The target was large ribosomal subunit protein eL18, or possibly one domain of it. Its site joined helical surfaces to a strand near the C-terminus. The binder was a nanobody, and numbering ran sequentially along each chain rather than by an antibody scheme. All structures and binding effects here were model predictions, not experimental findings.

Target sequence: MDGRQVASKHRGSQMSNPNSKTNAQLVDVINQLKAQSRETGSAVWRDVAIRLSKSRKNWAQPNLSRVSRHAPDGATILVPGKLLGSGEVSSNHTVAAYSVSNGAREKIEAAGGRIMTYGELMNENPSGKGVVILG

Starting nanobody: EVQLVESGGGTVQPGGSLRLSCEVSGTNLRILIGGWDRQAPGKQRELVATITSSDTTKYADSVKGRFAISRDKDKNTVYLEMNNLKPEDTAVYYCDVLISRPGRNFYEASWGQGTQVTVSS

Predicted starting complex, target first:
Amino acid sequence: MDGRQVASKHRGSQMSNPNSKTNAQLVDVINQLKAQSRETGSAVWRDVAIRLSKSRKNWAQPNLSRVSRHAPDGATILVPGKLLGSGEVSSNHTVAAYSVSNGAREKIEAAGGRIMTYGELMNENPSGKGVVILG
Amino acid sequence: EVQLVESGGGTVQPGGSLRLSCEVSGTNLRILIGGWDRQAPGKQRELVATITSSDTTKYADSVKGRFAISRDKDKNTVYLEMNNLKPEDTAVYYCDVLISRPGRNFYEASWGQGTQVTVSS
Repeated sequence: MDGRQVASKHRGSQMSNPNSKTNAQLVDVINQLKAQSRETGSAVWRDVAIRLSKSRKNWAQPNLSRVSRHAPDGATILVPGKLLGSGEVSSNHTVAAYSVSNGAREKIEAAGGRIMTYGELMNENPSGKGVVILG
Repeated sequence: EVQLVESGGGTVQPGGSLRLSCEVSGTNLRILIGGWDRQAPGKQRELVATITSSDTTKYADSVKGRFAISRDKDKNTVYLEMNNLKPEDTAVYYCDVLISRPGRNFYEASWGQGTQVTVSS
């Protein structure tokens, strides 16, 4: 049906299909993090907001091997990007990330851990005390 | 933002030696855990060695007795001395650190872009 070649510069951005709902969700997350930082005085949320404001190709993409390596048992992990499923984890971590691969979610939960949104983490730990940022 | 500068990689013959360095740039930071990972083509990234702020070390079984990790507290630098290198040690080696900063209540993990080590037979 829509097999036409759109070569006009005015239509080039329309041929990219950024999900405008997804972009609004990212902006909302960034604003929530900035607001939390202002309210609590804690720099951790602003640090994450700044990292998420960069191009997505520059976002963190740690895997579970990095979680296992850097986090004390039971530690809360904050990923300013995507958590990937390579590696193994044996400790019950709480992890908040922008996104989490299916493999990573399964392994975290199998070890007794949990996956949270940034908002859920900010509600549970408003100042971000003790979290480990995996950049 | 933490910046890591890795150096010391290169090509060496079996039985040779290399010394990797990782300088963590910045003021007002302390390295709590320093370490090195490696990733060979087609393999998962694996831990090679770690050193804590109390100088406790750990090594992968495959490198025990051949590699030695150390650090310079005054320069925020982590080293890996690699001796008796074998073709199976060929990989990209990544410096990894866990840091704290005075006055902050959270920690930061960071790692470098890696340095190539090639052991050619």

In the starting design, the first reference, CDR3 paired with the target's strand from V131 to I133. Binder D37 and D96 formed salt bridges with target R69, and binder E108 with target R51.

## Candidate 1

Three CDR3 mutations, L to I at position 98, F to W at 106 and Y to R at 107, ranked worse. Binder F106 had rested against target V44, V131 and I133, while Y107 paired with the strand. The model could not place this candidate reliably, leaving the responsible mutation unknown.

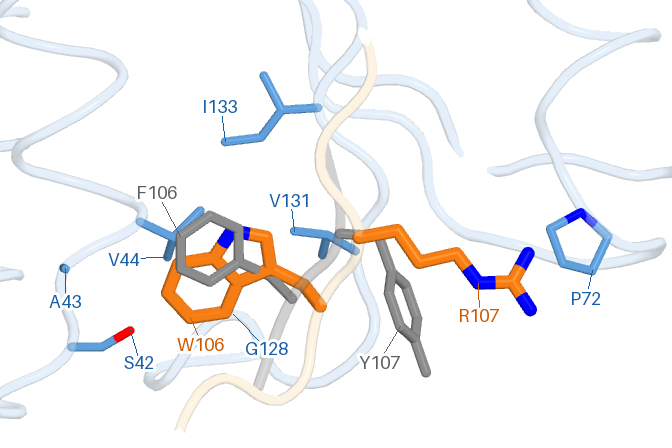
F to W at 106 and Y to R at 107 are overlaid on the earlier pose near target V44, V131 and I133, with old side chains gray, new ones orange and target residues blue. Only one of the repeated predictions is pictured each time, with dashes for its possible hydrogen bonds; only those that persist from model to model count as bonds in the text.

## Candidate 2

G to Y at position 34 in CDR1, with Y to L at 107, was expected to hurt. Binder G34 had grazed target R69, and Y107 had leaned on target V132. No dependable pose emerged. Leucine could still make backbone hydrogen bonds, so crowding at 34 was one possible cause.

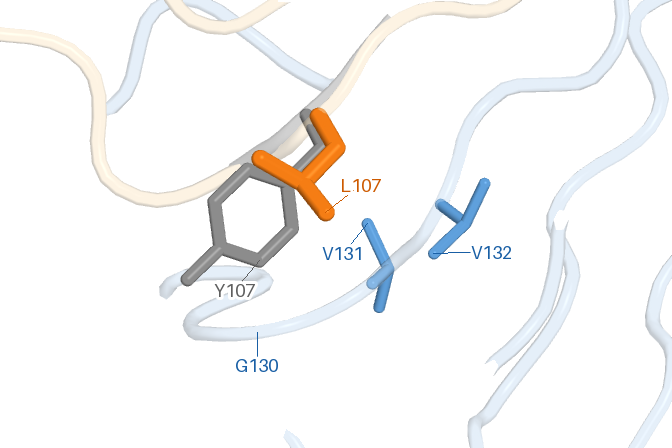
Y to L at 107 is shown beside target G130, V131 and V132.

## Candidate 3

With L to I at position 98 and F to V at 106, the model judged binding less likely. Binder L98 had only brushed target H70 and V132. Both replacements branched close to the backbone, but an uncertain pose left their effects unexplained.

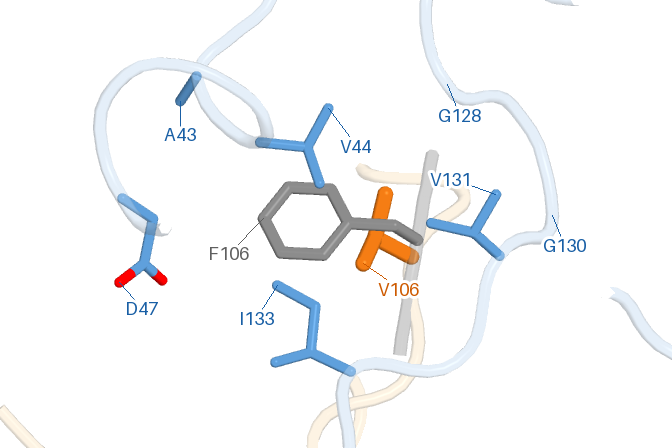
F to V at 106 is overlaid on the earlier pose near target V44, V131 and I133.

## Candidate 4

For G to Q at position 34 and D to Y at 96 in CDR3, the predicted effect was negative. Binder D96 had lain against target R69 and H70. The new arrangement was unresolved, but tyrosine lacked the charge needed for the R69 salt bridge.

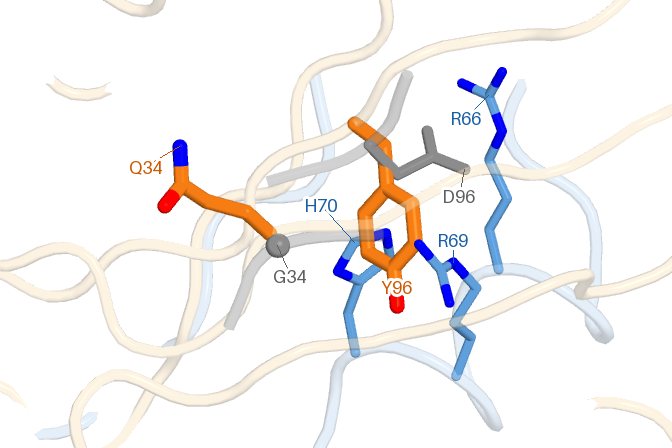
D to Y at 96 and G to Q at 34 are overlaid on the earlier pose near target R66, R69 and H70.

## Candidate 5

G to R at position 34, T to I at 50 in CDR2 and D to S at 96 ranked worse. All three binder positions had touched target R69, the first two only lightly. No convincing complex formed. Removing an acid and adding a base plausibly suited this arginine-rich helix poorly.

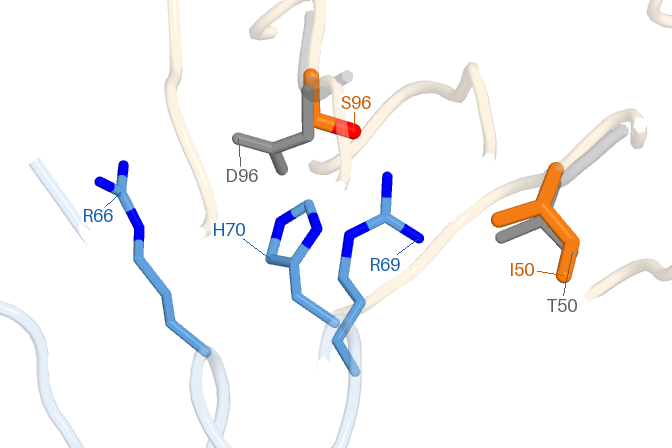
D to S at 96 and T to I at 50 are overlaid on the earlier pose near target R66, R69 and H70.

## Candidate 6

In CDR3, R to Q at position 101, F to S at 106 and Y to E at 107 were expected to help. Position 101 had no lasting contact before or after. Of the old ring's partners, binder S106 kept only target V131, while E107 retained the backbone bonds to target V131 and I133.

Binder D96 gained a salt bridge to target R66 and a hydrogen bond to H70, and binder L98 settled against that histidine as W111 left it. A more negative loop may have suited the basic site, though no mutation was isolated. This became the reference.

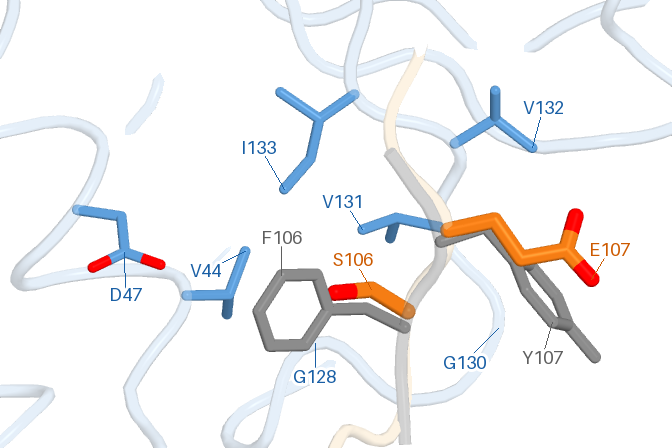
F to S at 106 and Y to E at 107 are shown near target V44, V131, V132 and I133.

## Candidate 7

I to L at position 33 in CDR1, T to A at 50 and D to G at 96 made binding far less likely, by the model. Binder I33 had skimmed target R69 and H70, and T50 had rested on R69. The pose became unreliable, probably in part because glycine could not replace D96's bonds to target R66, R69 and H70.

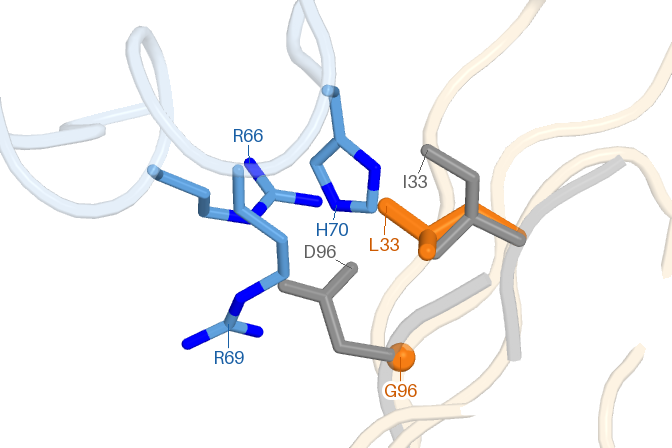
I to L at 33 and D to G at 96 are overlaid on the earlier pose near target R66, R69 and H70.

## Candidate 8

The CDR3 mutations V to L at position 97, L to T at 98 and A to N at 109 ranked far worse. All three positions had touched target H70. Binder A109 had also contacted target L134 and paired with I133 and G135. The model found no firm placement, but polar side chains may have fitted this partly hydrophobic patch badly.

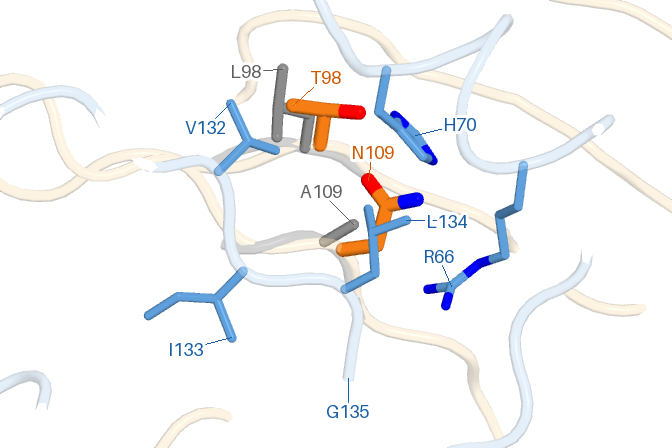
A to N at 109 and L to T at 98 are overlaid on the earlier pose near target H70, I133 and L134.

## Candidate 9

I to G at position 33 and E to I at 108 had a strongly positive predicted effect. Binder E108 had formed a salt bridge with target R51. In a shifted pose, I108 instead nestled among target R66, H70, V132 and L134 and took over the backbone bonds to I133 and G135.

CDR3 appeared to have slid by one residue: binder N105 now covered target V44, V131 and I133, S106 paired with I133, and E107 reached R51. Binder G33 only grazed target H70, while framework W36 and A49 gained backbone bonds to target R69. Isoleucine probably filled the patch better than alanine had, and glycine may have made room. Both were carried forward in the new reference.

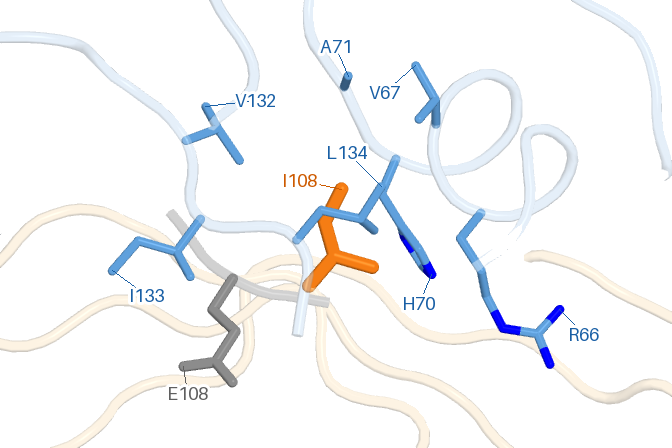
E to I at 108 is shown among target R66, H70, V132 and L134, with the old binder overlaid on the new pose.

## Candidate 10

G to T at position 33, N to I at 105 and I to F at 108 were expected to hurt greatly. The pose moved again. Binder T33 pressed on target R69 and H70, and F108 left the hydrophobic patch for target R51. Binder I105 touched target K129 and lacked asparagine's hydrogen bonds to the G128 and V131 backbone. The loop seemed to have slipped back toward its earlier alignment.

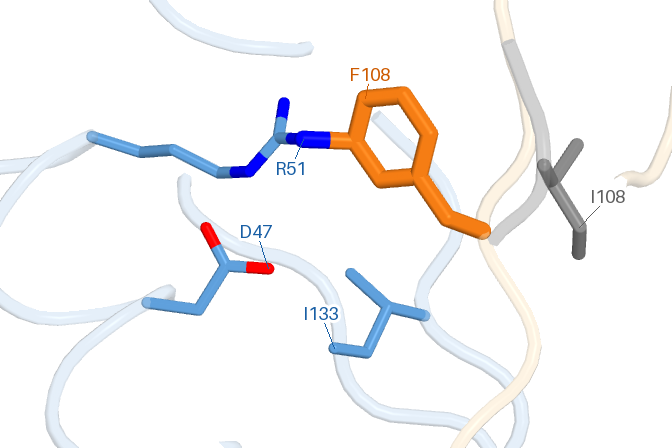
I to F at 108 is shown near target D47, R51 and I133, with the old binder overlaid on the new pose.

## Candidate 11

D to P at position 96, S to K at 106 and I to F at 108 ranked far below the reference, and the pose was uncertain. Proline removed the acid facing target R66 and R69. Lysine added positive charge where serine had paired with target I133, and phenylalanine may have been too bulky for isoleucine's place.

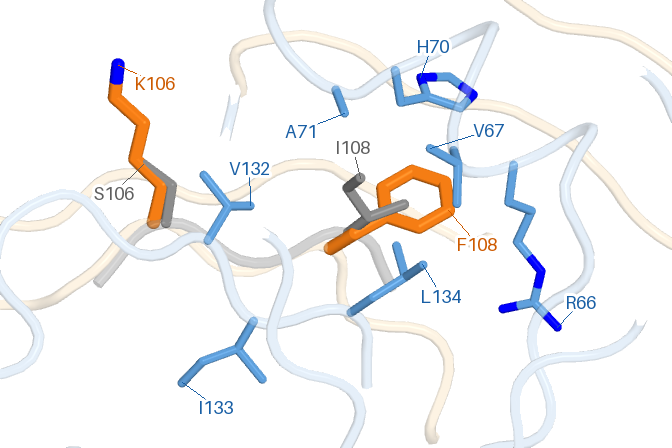
I to F at 108 and S to K at 106 are shown near target H70, V132, I133 and L134.

## Candidate 12

L to I at position 29 in CDR1 and A to G at 109 made binding more likely, by the model. Neither position contacted the target consistently, before or after. Binder D96 gained packing against target H70, and I108 exchanged target R66 for A71. These small adjustments did not clearly explain the gain. The candidate became the reference.

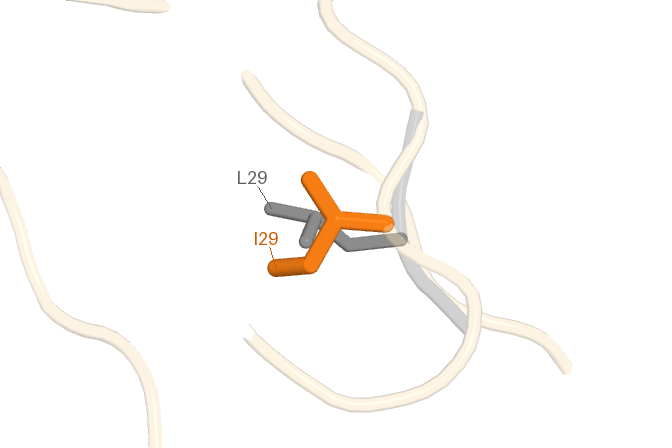
L to I at 29 is shown with no target residue close enough to draw.

## Candidate 13

The predicted effect of D to L at position 96, S to T at 106 and E to W at 107 was strongly negative. Binder S106 had paired with the strand, D96 had formed salt bridges with target R66 and R69, and E107 with R51. No trustworthy pose remained, plausibly because both acids were gone.

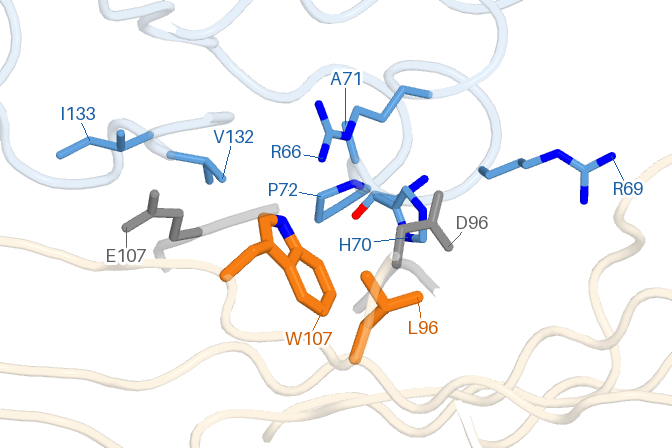
E to W at 107 and D to L at 96 are shown near target R66, R69, H70 and I133.

## Candidate 14

G to I at position 34 and T to I at 50 ranked far worse. Binder I50 still touched target R69 but lacked threonine's hydrogen bond, and I34 merely brushed target H70. Framework W36 lost its bond to target R69, and D37 its salt bridge to R66, suggesting that added bulk disturbed the fit against the helix.

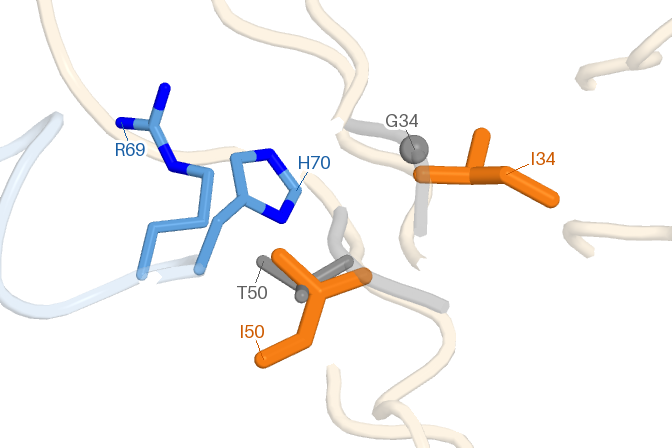
T to I at 50 and G to I at 34 are shown near target R69 and H70.

## Candidate 15

With G to D at position 33 and S to Y at 106, the model considered binding much less likely. Binder D33 met target H70 but formed no salt bridge, while Y106 kept the strand pairing and added contact with target V132. Binder W36 and D37 again lost those bonds to the helix, which may have outweighed the extra packing.

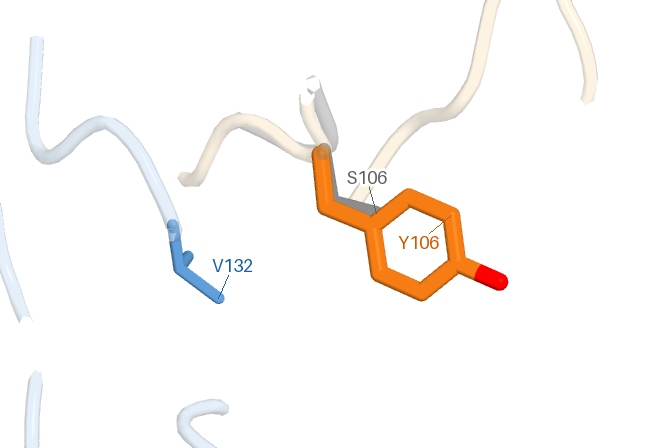
S to Y at 106 is shown beside target V132.

## Candidate 16

G to A at position 35 in CDR1 and R to W at 104 in CDR3 were expected to hurt. Binder W104 traded arginine's salt bridge with target D47 for contact with target A43. Binder A35, like the glycine, only skimmed target R69 and H70, yet binder W36 and A49 lost their backbone bonds to R69. Either mutation could have been responsible.

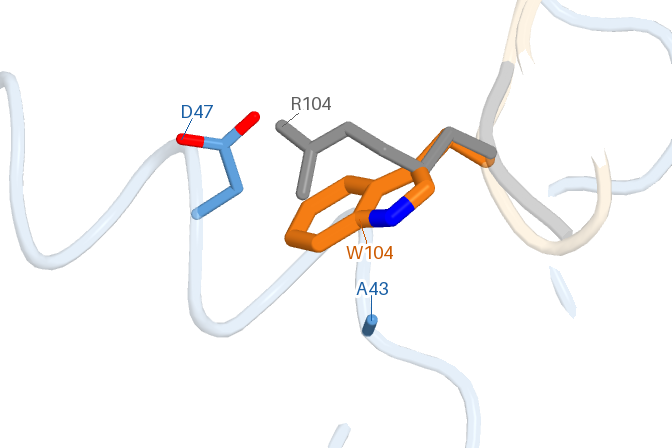
R to W at 104 is shown near target A43 and D47.

## Candidate 17

G to I at position 34 and N to D at 105 ranked far worse, with no reliable pose. Binder N105 had bonded to the backbone of target G128 and V131. Aspartate lacked its side-chain hydrogen-bond donor and would have put a charge beside target V44 and I133, although bulk at 34 may also have contributed.

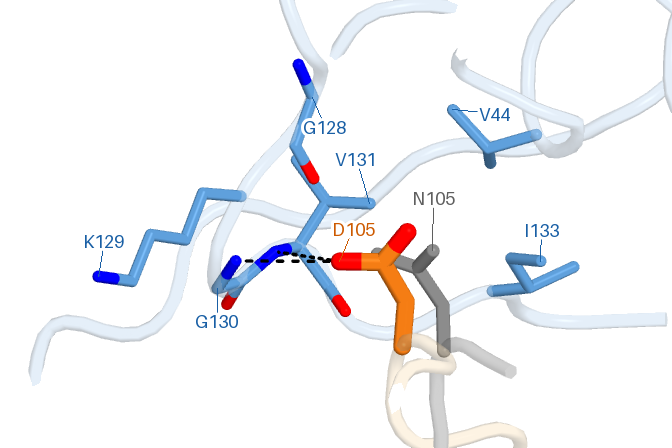
N to D at 105 is shown near target V44, G128, V131 and I133.

## The final design and the target's preferences

Candidate 12 was the best overall, ranking far better than the start with a confidently predicted interface. It carried I29, G33, Q101, S106, E107, I108 and G109.

Final nanobody: EVQLVESGGGTVQPGGSLRLSCEVSGTNIRILGGGWDRQAPGKQRELVATITSSDTTKYADSVKGRFAISRDKDKNTVYLEMNNLKPEDTAVYYCDVLISQPGRNSEIGSWGQGTQVTVSS

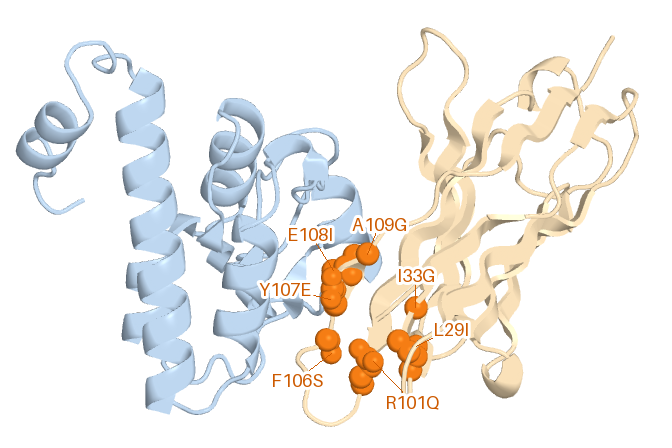
The final complex is shown with the target pale blue, the binder pale orange and the mutated side chains as orange spheres.

Because mutations always came in groups, the preferences at individual positions remained inferences. Along the strand, the predictions favored backbone pairing through binder 106 and 108, with serine at 106 and isoleucine at 108 among target H70, A71, V132 and L134. They also favored a neutral amide at binder 105, able to bond to the target's backbone.

On the helices, they favored complementary charge: binder D37 and D96 facing target R66 and R69, binder E107 facing target R51, and binder R104 facing target D47. Beside target R69, they favored a hydroxyl at binder 50 and glycines at 33 to 35, which probably let the framework approach closely. The changes to avoid were losing the acid at 96, enlarging those glycines and placing an aromatic ring at 108.